# Side-chain replacements in a nanobody against ClpS

The target was the bacterial ATP-dependent Clp protease adaptor ClpS.

Target sequence: MPTQTQTRPEHRLGTGQDQPWMVILFNDDHHTFDAVITQVQKATGCSPAEAFHITYTAHTHGQAVAYVGSWAECEQVASVLREIALHVELEVAS

Starting nanobody, numbered sequentially along the chain: QVQLVESGGGLVQAGGSLRLSCAASGSLSDDYIMGWYRQAPGKQRELVAAITALGLAFYADSVKGRFTLSRDNAKNTVYLQMNSLKPEDTAVYYCNVYRRRGYWGQGTQVTVSS

The predicted pose of the binder on its target:
């Protein structure tokens, strides 16, 4: 089958628009630990240990980085986290 | 208030086994995370294993397959079965319960000799 270029490389434009983005998960007193950990795993595909760490950090430090990736990936992750009304925001990773 | 009492630490040869226990005073029927962290000399405290109120368990990669976390809900007690112990597992092991804030045990020493 012929190979078609349909997706640009991660750095195809060499601009700040290709910089990694972060999904920031904020502390939440309205969800159980089980609910948040499960949703973080669903949204990011991370390990149970990583999801636990993210959730614990959000609670103890007020926020945690839940995911780092492209804008499109972070928007998808944020959408899934918001399915249960978790408070998340997207920021450019420095 | 939650108070934690750990036991079961000690000295063991590499390849051996130990079982740690942590009994919590108070109700754990609410939302919580309970488990074990460890801290080796000169290192940061790290998660070993934890379990949620509904029974979802998590393990650090370094112990997965060798350590098993279990619960006795009637006694508000968690157990860490540590098999195939390595010198790298040498640390003070701390029980932890998180319900709005973290509660920590006094720590129990595990020493694995080669």
């Amino acid at each position: 089958m012929p190979t078609q270029t349909q997706t640009r490389p991660e750095h195809r434009l060499g601009t700040g628009q290709d910089q990694p983005w972060m999904v920031i998960l904020f502390n939440d007193d309205h969800h159980t630990f089980d609910a948040v950990i499960t949703q973080v795993q669903k949204a990011t595909g991370c390990s149970p240990a990583e999801a636990f760490h993210i959730t614990y950090t959000a609670h103890t430090h007020g926020q945690a980085v839940a995911y780092v990736g492209s804008w499109a990936e972070c928007e998808q992750v944020a959408s899934v986290l918001r399915e249960i009304a978790l408070h998340v925001e997207l920021e450019v990773a420095s | 208030q939650v108070q934690l009492v750990e036991s079961g630490g000690g000295l063991v040869q590499a390849g051996g086994s130990l079982r740690l226990s942590c009994a919590a005073s108070g109700s754990l029927s609410d939302d919580y995370i309970m488990g074990w962290y460890r801290q080796a000399p000169g290192k940061q405290r790290e998660l070993v294993a934890a379990i949620t109120a509904l029974g979802l368990a998590f393990y650090a990669d370094s112990v997965k397959g060798r350590f098993t976390l279990s619960r006795d809900n009637a006694k508000n007690t968690v157990y860490l079965q540590m098999n195939s112990l390595k010198p790298e597992d040498t640390a003070v092991y701390y029980c932890n319960v998180y319900r709005r804030r973290g509660y920590w045990g006094q720590g129990t020493q595990v020493t694995v000799s080669s």

All structures and binding effects described here were computed, and none should be taken as an experimental result.

## Round 1: Asp31Leu and Tyr59Ile

For Asp31Leu together with Tyr59Ile, the predicted direction of binding was downward. The comparison was with the parent sequence, meaning the best design so far, which here was the starting nanobody.

The first replacement exchanged a negative charge in the binder's CDR1 loop for a hydrocarbon, and the second removed an aromatic ring and its hydroxyl from CDR2. Neither design could be placed reliably on ClpS, so no contact explained the loss. Both replacements were dropped.

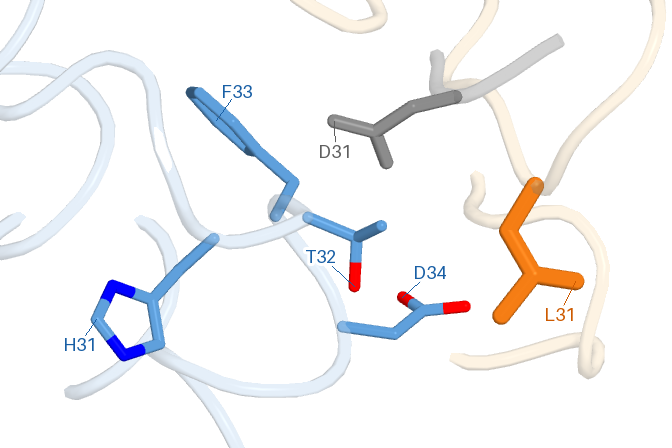
Asp31Leu, with the old side chain in gray, the new one in orange, and target His31, Thr32, Phe33 and Asp34 in blue. Here and below, any dashes link polar atoms that lie close in one sampled model; some don't hold up in repeat predictions, and the text doesn't count them.

## Round 2: Thr52Ile and Phe58Ile

Thr52Ile and Phe58Ile together made predicted binding weaker. Both lay in CDR2, where one gave up a hydroxyl able to form hydrogen bonds and the other traded a flat ring for a branched chain. Either loss could have mattered, but the modelled complex was too uncertain to show how. The parent sequence was retained.

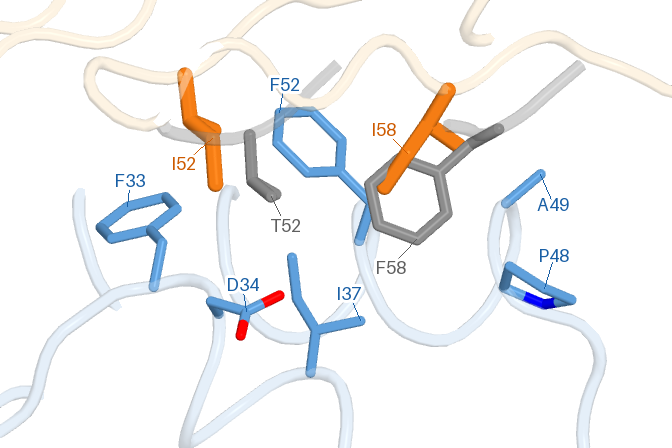
Thr52Ile and Phe58Ile, shown with target Phe33, Asp34, Ile37, Pro48, Ala49 and Phe52.

## Round 3: Ala57Gly

The Ala57Gly form of the binder was predicted to grip the target about as tightly as the parent sequence. Glycine removed a methyl group from CDR2 and allowed the backbone more freedom. No dependable contacts were available, but the result suggested that this methyl contributed little. The replacement was not kept.

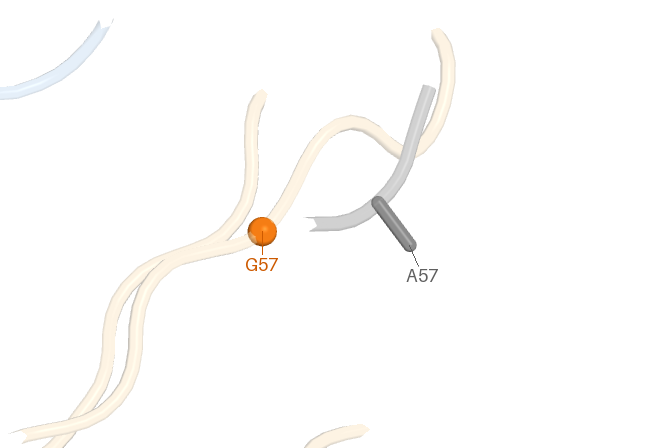
Ala57Gly, with no target residue near enough to be drawn.

## Round 4: Ala50Trp

The prediction for Ala50Trp placed it below the parent sequence. A small methyl side chain at the start of CDR2 became a bulky double ring. Crowding was one possible cause, although the binder's position on the target remained unresolved. Alanine stayed.

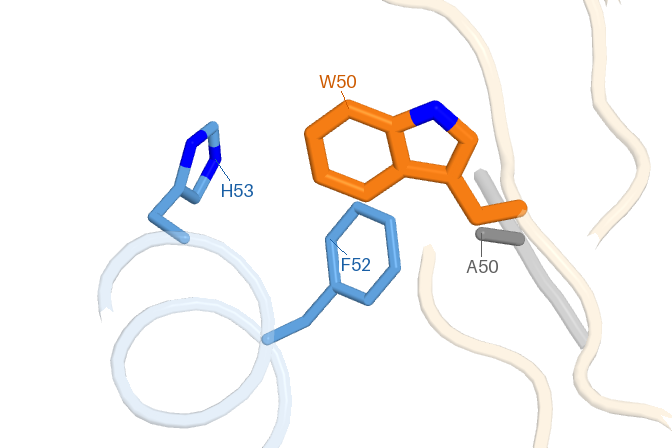
Ala50Trp, shown with target Phe52 and His53.

## Round 5: Ala53Arg

With Ala53Arg, computed binding showed no clear movement in either direction. The replacement put a long, positively charged side chain into CDR2. Arginine can pair with an acidic residue, but there was no reliable structural evidence for such a pair, and the added charge brought no net gain. The parent sequence stood.

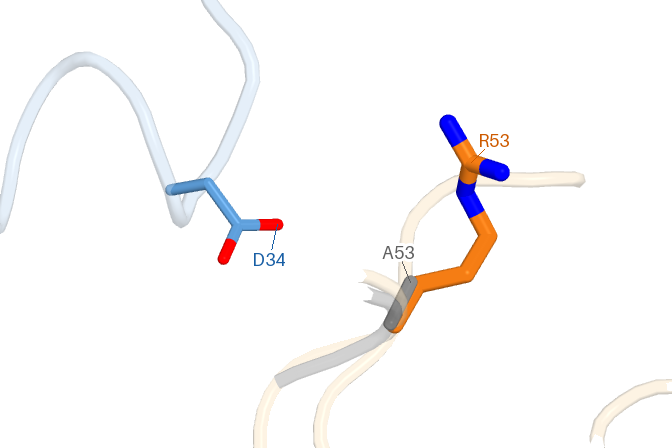
Ala53Arg, shown with target Asp34.

## Round 6: Asn96Asp

Asn96Asp weakened modelled binding. At the base of CDR3, it preserved the side chain's shape while turning a neutral amide into a carboxylate. The loss of a hydrogen-bond donor or the cost of burying a charge might have been responsible, though no trustworthy contacts could confirm either. Asparagine was retained.

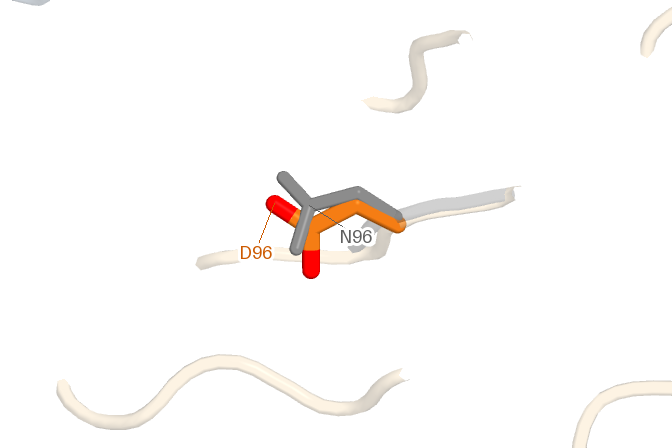
Asn96Asp, with the old binder superimposed on the new pose and no target residue close enough to be drawn.

## Round 7: Ala50Ile

The Ala50Ile binder was expected to hold the target less tightly than the parent sequence. Its placement was again uncertain. Because a branched aliphatic chain had now fared poorly where an aromatic one also had, this CDR2 position seemed to have little tolerance for added bulk. The replacement was discarded.

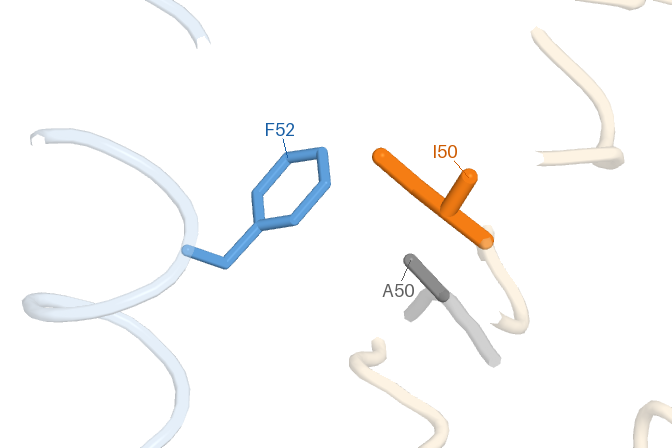
Ala50Ile, shown with target Phe52.

## Round 8: Tyr32Leu

Tyr32Leu ranked below the parent sequence in predicted binding. Leucine kept this CDR1 position hydrophobic but lacked both the ring and the hydroxyl, suggesting that hydrophobicity alone was insufficient. Without a settled complex, it was unclear whether the tyrosine met the target or supported its own loop. It was left in place.

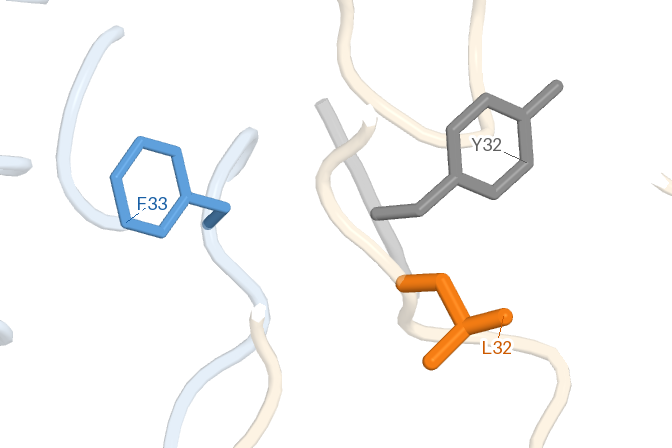
Tyr32Leu, shown with target Phe33.

## Round 9: Tyr32Ser and Ala50Ser

Tyr32Ser combined with Ala50Ser moved predicted binding downward. The first removed most of a large CDR1 side chain, while the second added polarity to CDR2 with little change in size. There were no reliable contacts to consult, and the pairing left open whether serine alone was tolerable at binder position 50. Neither was carried forward.

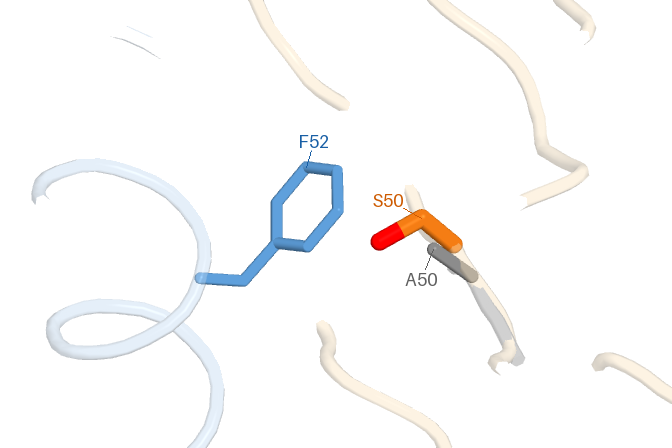
Ala50Ser, shown with target Phe52.

## Round 10: Tyr32Thr

Tyr32Thr made computed binding weaker. Small, polar threonine thus joined leucine and serine among the non-aromatic residues found at this CDR1 position in poorer variants. A need for tyrosine's size or ring was a reasonable inference, although the binding geometry was still undetermined. The parent sequence was unchanged.

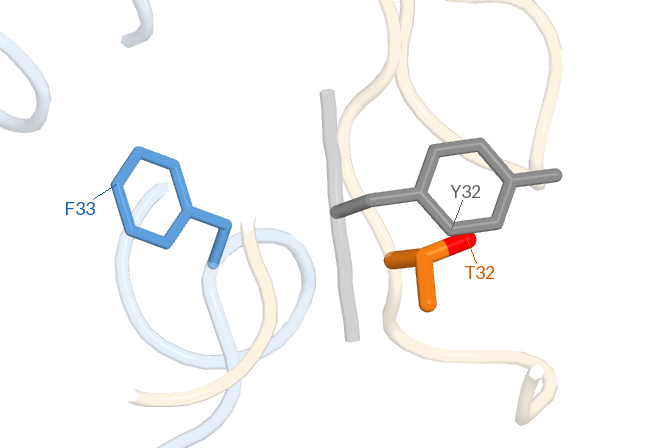
Tyr32Thr, shown with target Phe33.

## Round 11: Leu54Ile and Tyr59Met

The binder carrying Leu54Ile and Tyr59Met was predicted to grip ClpS less tightly. Within CDR2, one replacement moved a branch closer to the backbone, and the other substituted a flexible chain for a rigid ring. Both variants lacking binder Tyr59 had now lost ground, but each carried a second replacement and neither gave a credible complex, so the cause remained open. The pair was dropped.

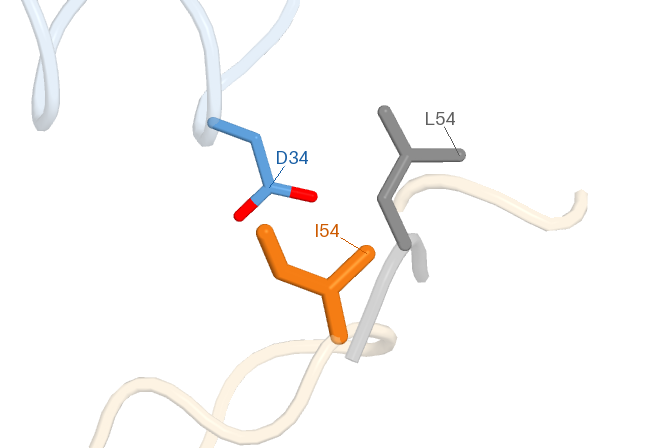
Leu54Ile, shown with target Asp34.

## Round 12: Arg100Met

The calculation put Arg100Met below the parent sequence. Methionine preserved a long, flexible side chain in CDR3 but removed its positive charge and hydrogen-bond donors. This suggested a role for the charged tip, although no partner could be assigned from these uncertain structures. Arginine stayed.

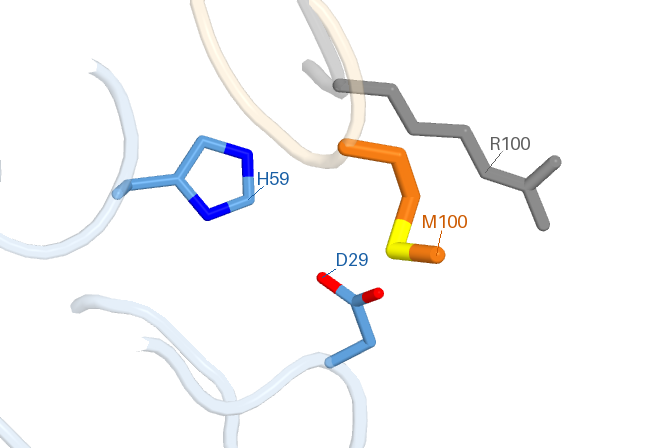
Arg100Met, shown with target Asp29 and His59.

## Round 13: Leu56Ile

For Leu56Ile, the predicted direction of binding was upward. With leucine, the binder had lacked a well-defined position on ClpS. With isoleucine it acquired one, in which the new CDR2 side chain rested against target Ile37 and Pro48.

The two isomers differ in where they branch, so the gain probably came from shape. Branching next to the backbone may have suited this nonpolar patch or steadied the loop. The variant became the parent sequence.

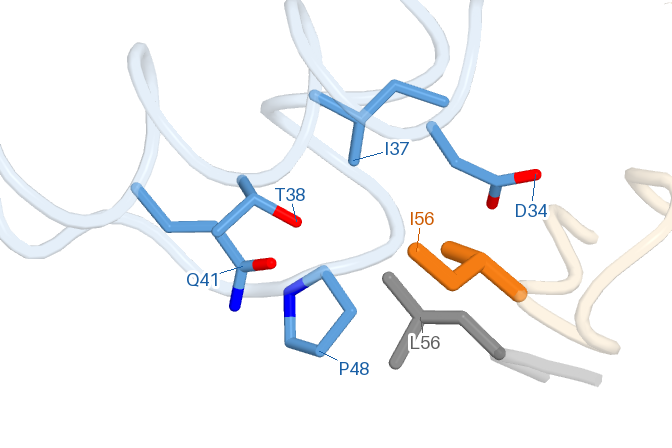
Leu56Ile, shown with target Asp34, Ile37, Thr38, Gln41 and Pro48.

## Round 14: Ala53Asp and Phe58Leu

Ala53Asp with Phe58Leu made predicted binding far weaker. In the parent sequence's CDR2, Ala53 had just grazed target Asp34, while Phe58 had lain against target Phe52 and His53. The variant could no longer be positioned with confidence.

The new aspartate may have been repelled by target Asp34, and leucine may have fitted the two target rings less well than phenylalanine did. The round did not separate these possibilities, and both replacements were rejected.

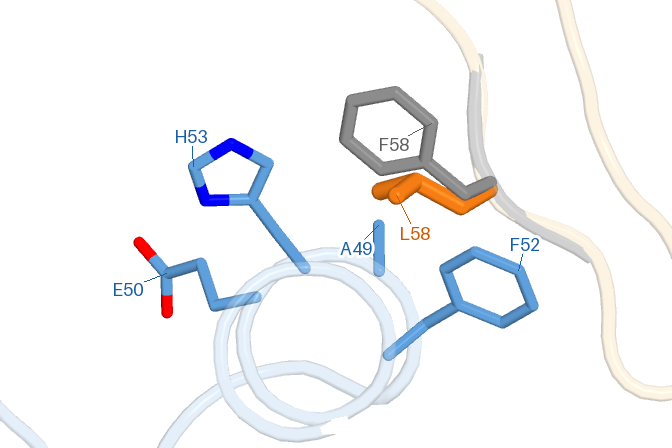
Phe58Leu, with the variant superimposed on the earlier design's pose, beside target Ala49, Glu50, Phe52 and His53.

## Round 15: Thr52Ser

The Thr52Ser form was predicted to grip the target far more tightly than the parent sequence. Threonine at this CDR2 position had formed a hydrogen bond to target Asp34 and packed against both that residue and target Phe52. Serine kept the hydrogen bond and the contact with the ring, but no longer pressed against the aspartate.

One reading was that the hydroxyl did the useful work, while threonine's extra methyl crowded a charged partner. The loss in round 2, where isoleucine supplied bulk without a hydroxyl, was compatible with this, although the contacts alone did not explain so large a gain. Thr52Ser joined Leu56Ile in the parent sequence.

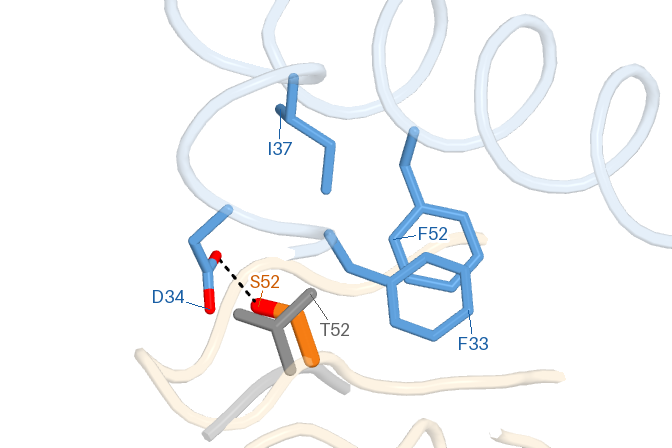
Thr52Ser, shown with target Phe33, Asp34, Ile37 and Phe52.

## Round 16: Leu54Gly and Phe58Tyr

Leu54Gly together with Phe58Tyr ranked above the parent sequence in modelled binding. In CDR2, Leu54 had both packed against target Asp34 and formed a backbone hydrogen bond to it. Glycine retained only the hydrogen bond. Binder Tyr58 lay against target Phe52 and His53, as phenylalanine had, with no hydrogen bond to the target seen for its hydroxyl.

Removing hydrocarbon from beside the aspartate may again have helped, or tyrosine may have been a better ring for its site. Neither replacement was tested alone, and both were kept.

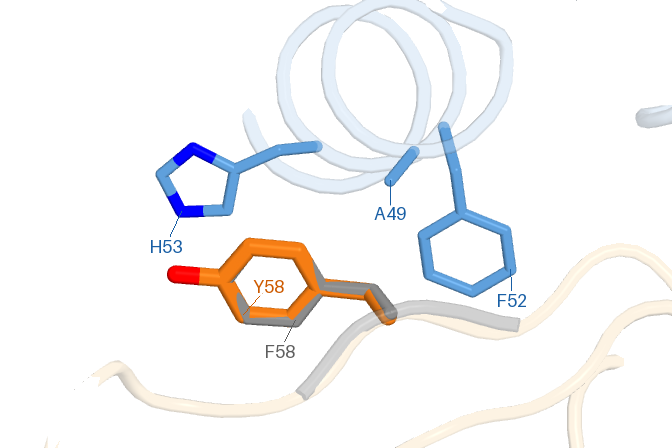
Phe58Tyr, shown with target Ala49, Phe52 and His53.

## The resulting design

The best design carried Thr52Ser, Leu54Gly, Leu56Ile and Phe58Tyr, all in CDR2. Its predicted binding was far better than that of the starting nanobody, and its interface was modelled with confidence.

Final sequence: QVQLVESGGGLVQAGGSLRLSCAASGSLSDDYIMGWYRQAPGKQRELVAAISAGGIAYYADSVKGRFTLSRDNAKNTVYLQMNSLKPEDTAVYYCNVYRRRGYWGQGTQVTVSS

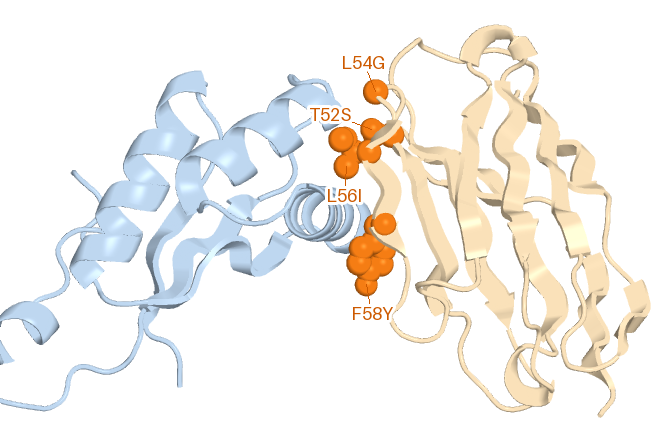
The whole final complex, with the target in pale blue, the binder in pale orange, and side chains that differ from the start as orange spheres.

## What the predictions favored against ClpS

The modelled interface centered on the target's helical aromatic residues Phe33, Phe52 and Tyr56. Binder Ile33 touched all three. Target Phe52 was also surrounded by binder Ala50, Ser52, Ile56 and Tyr58, with Ile56 now lying against that ring and target Pro48. Target Tyr56 met the binder's framework Leu47 and formed hydrogen bonds with binder Tyr37 and Asn96. Binder Tyr98 spanned target Phe33, Tyr56, His59 and Thr60, and hydrogen-bonded to the histidine's backbone.

Against this surface, the predictions favored closely fitted side chains on the binder: a small alanine at 50, isoleucine at 56, a neutral amide at 96 and, on the evidence of paired replacements only, an aromatic ring at 58.

Two acidic target residues called for different partners. Target Asp29 formed a salt bridge with binder Arg100, which in hindsight offered a reason for the loss with methionine. Target Asp34 appeared best served by hydrogen bonds with little surrounding bulk, supplied by binder Ser52 and the backbone of Gly54. Binder Asp31 lay near this like charge, but it also touched target Thr32 and hydrogen-bonded to the backbone of target Phe33, and the one paired replacement that removed it fared worse.

The predictions argued against enlarging binder Ala50, making Asn96 acidic, or removing the charge of Arg100. They also favored keeping binder Tyr32, although the final contacts did not explain why. More tentatively, they discouraged an acid at binder position 53 and the loss of the rings at 58 and 59.